Substitutions in a nanobody against a bacterial phosphoesterase

The target, a bacterial phosphoesterase, had this sequence: MPWPRSRPSSRGARSAPGTRSCSPSPGTGSRRRRGERVLIGLVSDTHDHLDHLRRALVLCRRRGAELILHAGDFVSPFTAEPFRELDLRVIGVYGNNDGDKLHLRERFSGVGELHFGPHEIELAGRQIVLLHEPRALEALVASGRYALVVYGHTHRPEVRPGLPVVVNPGECAGWLTNRPTCAVVDLATLRAEVLDLG

The starting nanobody had this sequence: QVQLQESGGGLVEAGGSLRLSCLGSGLYATLYKMGWFRQAPGKEREFVASIKLLSGSTNYADSVKGRFTISRDNAKNTVYLQMSSLKPEDTAVYYCAGRDFGGTDVWGQGTQVTVSS

Predicted structure:
């Protein structure tokens, strides 16, 4: 059952995406499109630095990501506002500095979900696990269960290619490192890239 | 992963109104849009309406424009279809559907709407 195609709004020449024809039976599972990029944004350790968070979200959106995974240490419930302002969805895990979990959850209502890590997500046929502190990291990698492991806490960006690809998007805030970063990953290829926020 | 459950179907007289609800559970935050489709006996399932969950941008089939309104309440993981000025031709099983950020669709089980003349 095809959803109607969105029409481009520009007045210039434009190539339309191919026609969709997949229509699963009622009550069956879902099907994903093959060959298209599936970009998601990765941020961590935003530590109340809302300006750097906004830069990260703008960069992720410009790369084509509309879903963000946050690997923890939001600190303030005000962290929800840049996601709301930019129409970005977020799934996050609490970090060791997230003391006000109730107000964090309340402020993210409608724009995202916050969980205790490790938290598992399936998207585009990929099993993903999101956590803050890397205490269980190597066990999760060795388990063979995941395509992508995302963690935070160390404030050091990392991309470990392979299966799973392991990503730490680094310290979005830059308070400690003076190098604010985020990351993007394409779930179709499992290629990840750390982005400097300037 | 994501599960969708419709409710609010039933029997209604022509010219009447009915509100359908679709409650999402599981990994609802992975969805970027939701919509309604319907299938009358002996016919193919057809698009009715859709809404992008964050922007609120809507799209309607021509046959329902002006009579049906889709809306969402993201805090409750719920999408609604307000149906007004119902006609016997609107009789169908109505299905809620969602599309995730990976391009995968998820479907509900359907709810029967019957419009008597």

The site had two parts. Binder CDR1 lay against target strands carrying R89, I91, E113, I121 and L123, with CDR2 and CDR3 alongside. The target's N-terminal segment, M1 to P4, rested against the binder's framework and loops. Residues are numbered sequentially along each chain, not by an antibody scheme.

All structures and binding changes were computed from a model's assessment of each variant's interface, not measured. Each trial altered the incumbent, meaning the best design so far, and was compared with it.

Trial 1 made L31N in CDR1, where the leucine only grazed target R89. The predicted effect on binding was strongly negative. The model could no longer place the binder with confidence. So faint a contact does not explain the loss, though the leucine may have supported the loop in a way a polar amide could not.

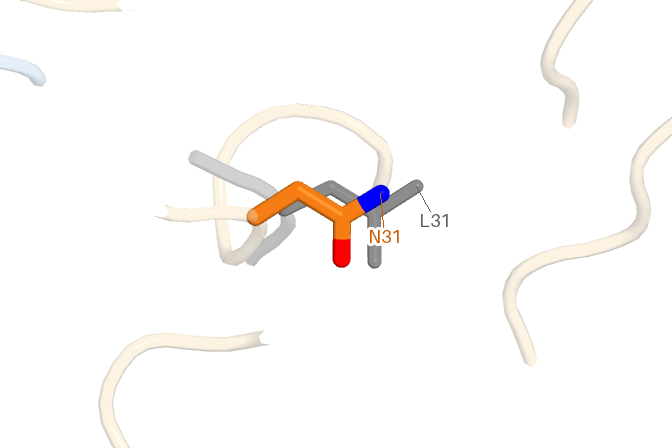
L31N, with no target residue close enough to draw; close-ups show old side chains in gray, new ones in orange and target residues in blue. Throughout, dashed lines are the polar contacts of just the one model drawn; the discussion ignores those that don't recur across predictions.

Trial 2 combined S55T+D100Y. Binder S55, in CDR2, brushed target D87, while D100, in CDR3, packed against target L123. In modelled binding, the pair made the binder far inferior to the incumbent. No reliable pose emerged. Both substitutions added bulk and may have crowded the interface, but their effects could not be separated.

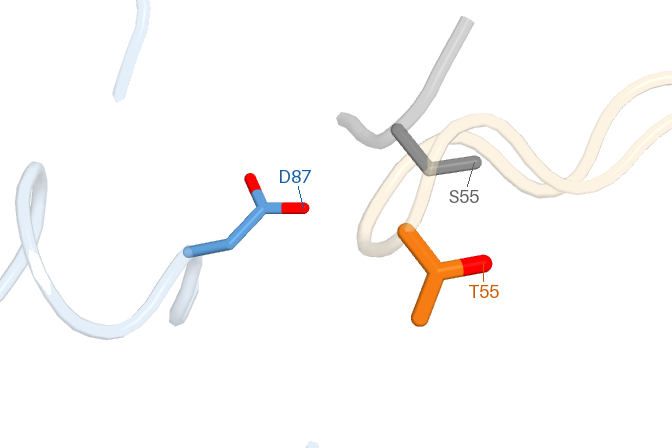
S55T beside target D87.

Trial 3 tested A29D in CDR1. The alanine sat against target R89, I91 and E113, and its backbone hydrogen-bonded to E113. The substitution was predicted to weaken the interaction greatly. The binder's placement became uncertain. A carboxylate here would probably be partly buried beside hydrophobic I91 and acidic E113, a cost that nearby R89 apparently could not offset.

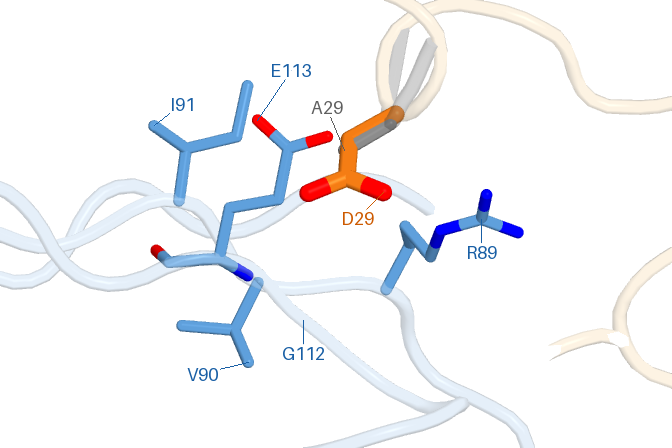
A29D laid onto the earlier design's pose, with target R89, V90, I91, G112 and E113.

Trial 4 introduced D105G in CDR3, where the aspartate both packed against and hydrogen-bonded to target W3. Predicted binding after D105G was reduced. The pose shifted, and the glycine merely skimmed target S6. Binder F37 and W107 lost target M1, and binder F47 lost P4. The aspartate probably helped hold the target's N-terminal segment against the framework.

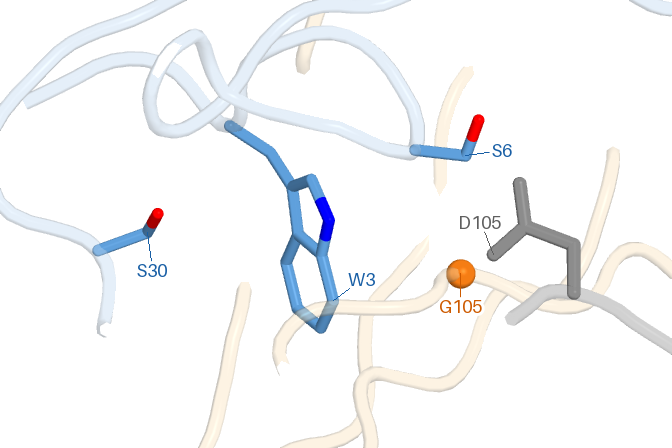
D105G with target W3, S6 and S30.

Trial 5 made G98F in CDR3, at a glycine in marginal contact with target W3. The computed effect on binding was severely negative. The model settled on no dependable arrangement. Aromatic rings can pack well with tryptophan, but this one may have taken space that W3 needed or distorted the base of the loop.

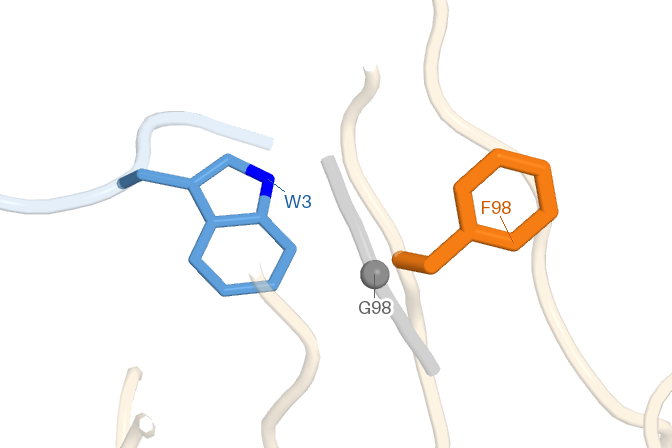
G98F beside target W3.

Trial 6 paired L54F+F101S. Binder L54, in CDR2, lay against target D87, L88 and R89, and F101, in CDR3, against target E66, L67, R89 and L123. The pair was predicted to leave the binder far inferior to the incumbent. There was no trustworthy pose to inspect. Serine would give up a broad packing surface, and phenylalanine might overfill the leucine's place; either or both could have been responsible.

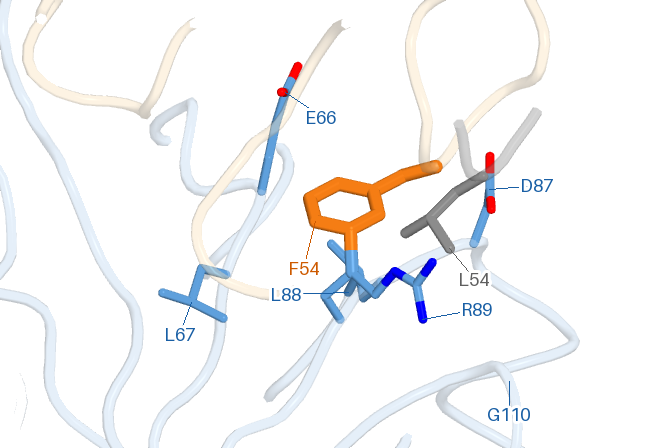
L54F with target E66, L67, D87, L88, R89 and G110.

Trial 7 tested G103V in CDR3, where the glycine lightly touched target R31 and R32. The substitution sharply weakened the modelled interaction. The complex could not be predicted with confidence. The contacts offer little explanation, but glycine permits backbone angles that β-branched valine resists, and the loop may have needed them.

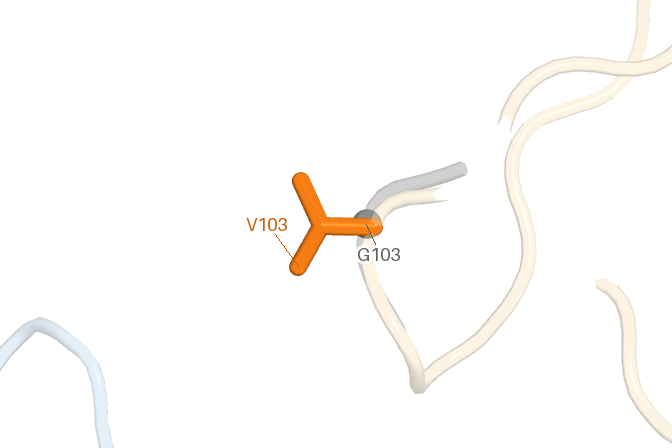
G103V, with no target residue near enough to draw.

Trial 8 made F101Y, at the CDR3 ring that rested on target E66, L67, R89 and L123. Predicted binding after F101Y was improved, and the variant became the incumbent. The tyrosine kept E66, L67 and R89, though not L123, and binder L54 gained contact with target V111. Tyrosine preserves the ring and adds a hydroxyl, which plausibly suited a patch where leucine meets charged residues. No hydrogen bond from it appeared, however.

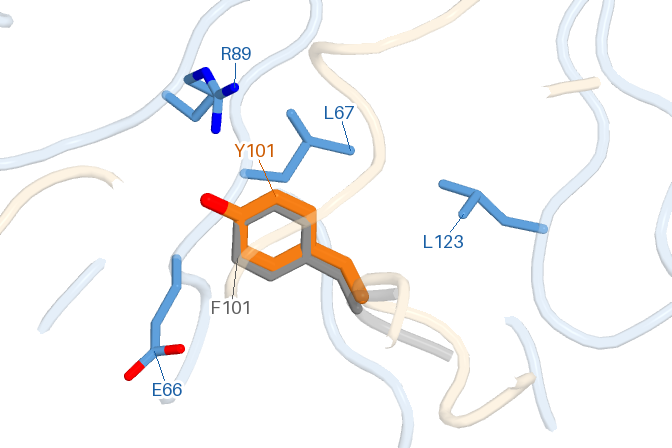
F101Y with target E66, L67, R89 and L123.

Trial 9 introduced G26K in CDR1, where the glycine just reached target E113. The predicted effect on binding was strongly negative. Although lysine might have paired with that glutamate, it made no steady target contact, and binder T30 lost its packing on target L123. Replacing the glycine may have reshaped the loop.

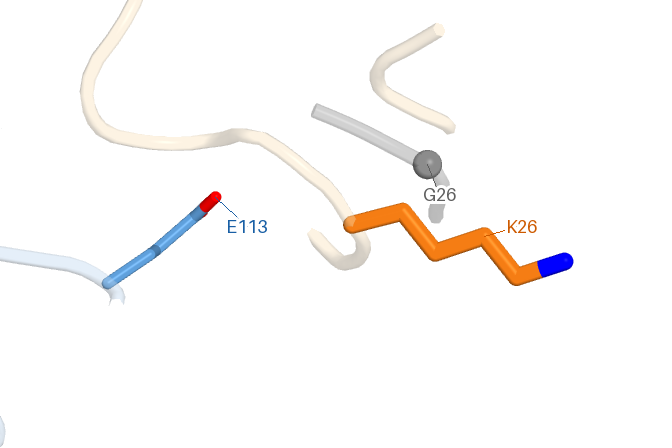
G26K near target E113.

Trial 10 combined T30W+A97S. Binder T30, in CDR1, packed against target L123, and A97, at the base of CDR3, against target W3. In computed binding, the variant was far inferior to the incumbent. Its position on the target was unresolved. Tryptophan may have been too large for the space by L123, or serine too polar beside W3; the trial could not distinguish these.

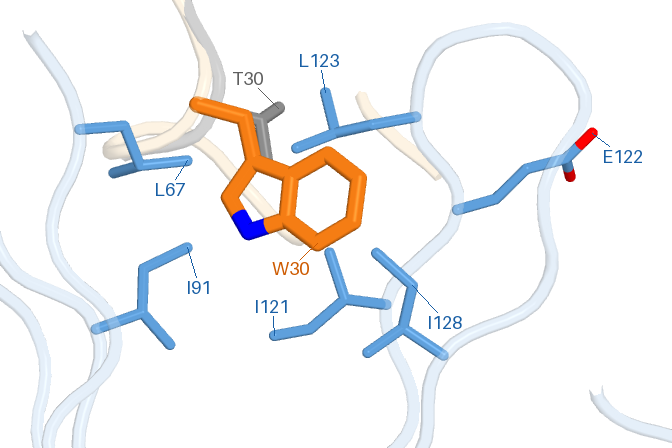
T30W laid onto the earlier design's pose, with target L67, I91, I121, E122, L123 and I128.

Trial 11 tested Y28L in CDR1, where the tyrosine's backbone hydrogen-bonded to target E113. The substitution was expected to weaken the interaction greatly. Leucine kept that bond, but framework N74 lost both its packing on target G110 and its hydrogen bond to that residue's backbone. The ring may therefore have organized neighbouring parts of the binder, a role its own target contact did not reveal.

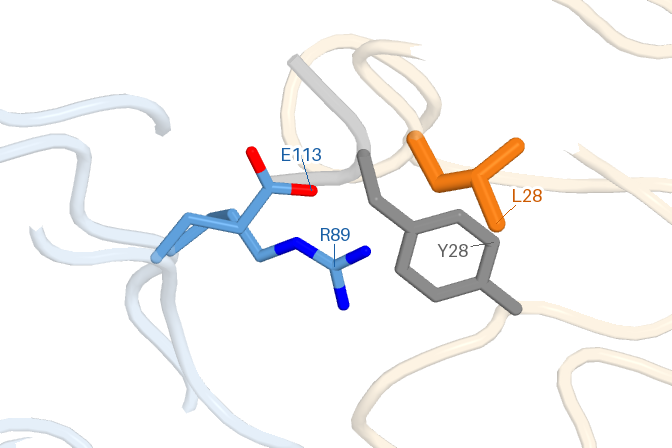
Y28L with target R89 and E113.

Trial 12 repeated A29D, now with Y101 present. The alanine still lay against target R89, I91 and E113, with its backbone bonded to E113. Predicted binding was again much reduced. No credible pose was found. The same result in both backgrounds supported the inference that this position had little room for a larger, negatively charged side chain.

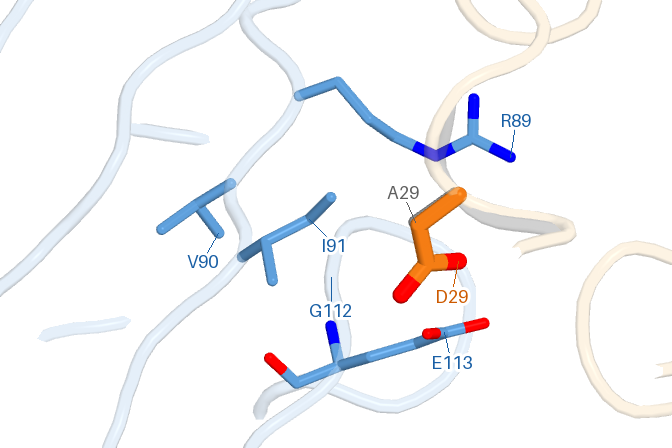
A29D superposed on the earlier design's pose, among target R89, V90, I91, G112 and E113.

Trial 13 paired D100R+D105S in CDR3. Binder D100 contacted target L123, while D105 packed against and hydrogen-bonded to target W3. The modelled effect on binding was heavily negative. The model gave no firm placement. Losing the W3 hydrogen bond would be consistent with trial 4, but the long, oppositely charged arginine could also have contributed.

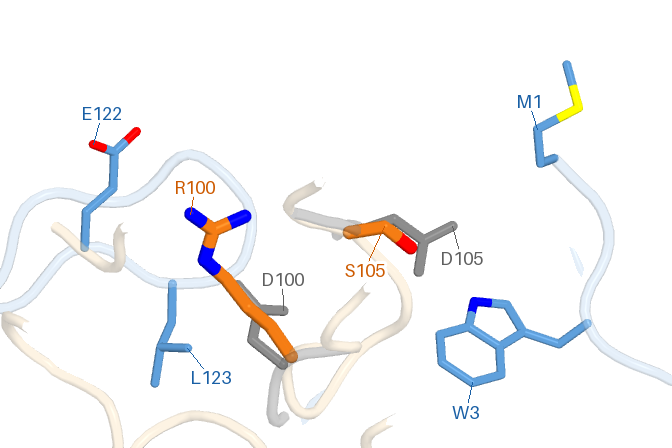
D100R+D105S laid onto the earlier design's pose, with target M1, W3, E122 and L123.

Trial 14 combined T30I+K33R in CDR1, where T30 lay against target L123 and K33 against target W3. In predicted binding, the pair made the binder superior to the incumbent, and both were carried forward. Each new residue kept its partner. Binder Q1 regained a hydrogen bond to the backbone of target E122, L27 gained target H115, and Y101 picked up L123. Isoleucine retains threonine's branching while offering a more hydrophobic surface, without tryptophan's bulk, and arginine can lie flat on an indole ring. Either could have helped.

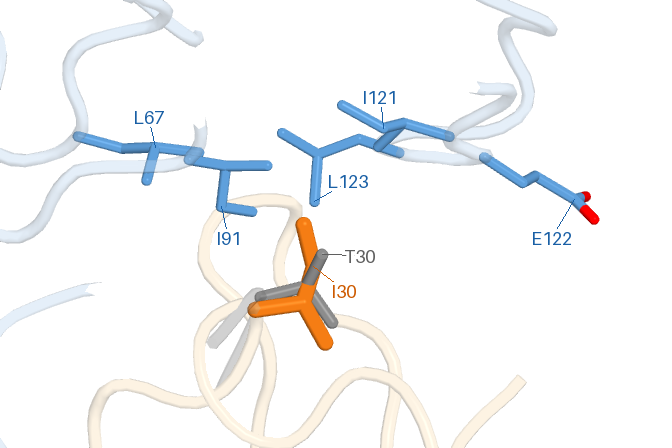
T30I with target L67, I91, I121, E122 and L123.

Trial 15 made R33Q, at the arginine packed against target W3. The substitution was predicted to leave the interaction about the same, so the incumbent kept R33. Glutamine also packed against W3, suggesting that a positive charge was unnecessary there. This hinted that I30 mattered in the preceding gain, although T30I was never tested alone.

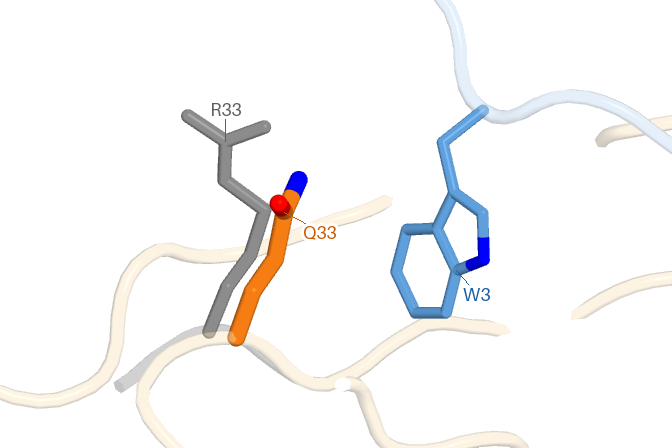
R33Q beside target W3.

The best design overall was that of trial 14, carrying T30I+K33R+F101Y. Its predicted binding was far better than the starting design's, and its interface was modelled with confidence.

Its sequence was: QVQLQESGGGLVEAGGSLRLSCLGSGLYAILYRMGWFRQAPGKEREFVASIKLLSGSTNYADSVKGRFTISRDNAKNTVYLQMSSLKPEDTAVYYCAGRDYGGTDVWGQGTQVTVSS

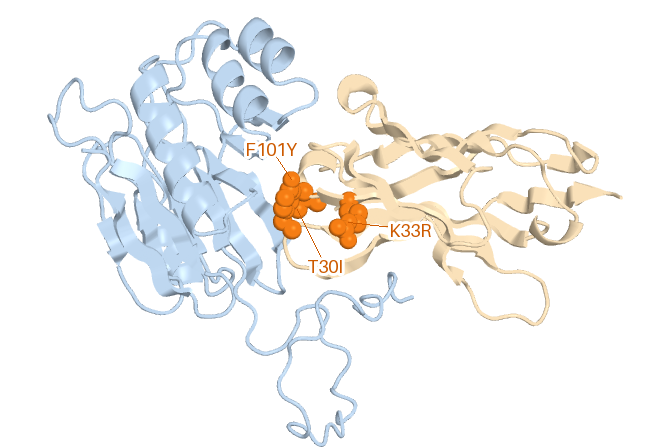
The final complex, with the target pale blue, the binder pale orange and side chains that differ from the start as orange spheres.

Against this target, the predictions favored a CDR1 fitted closely to the strands, with backbone hydrogen bonds from binder Y28 and A29 to target E113, and from A29 and L31 to target R89. The preferred side chains were tyrosine at 28, small alanine at 29 and leucine at 31, with hydrophobic L27 against target I91, H115 and I121, and I30 against target L123. Beside these, binder L54 covered target D87 to R89, and tyrosine was favored over phenylalanine at 101, against target E66, L67, R89 and L123.

At the target's N-terminal segment, the predictions favored keeping binder F37, F47 and W107 as packing surfaces and D105 as a hydrogen-bonding partner for target W3, while position 33 accepted arginine or glutamine. They argued against aspartate at 29, asparagine at 31, leucine at 28, glycine at 105, and larger side chains in place of the glycines at 26, 98 and 103, however slight those glycines' target contacts looked.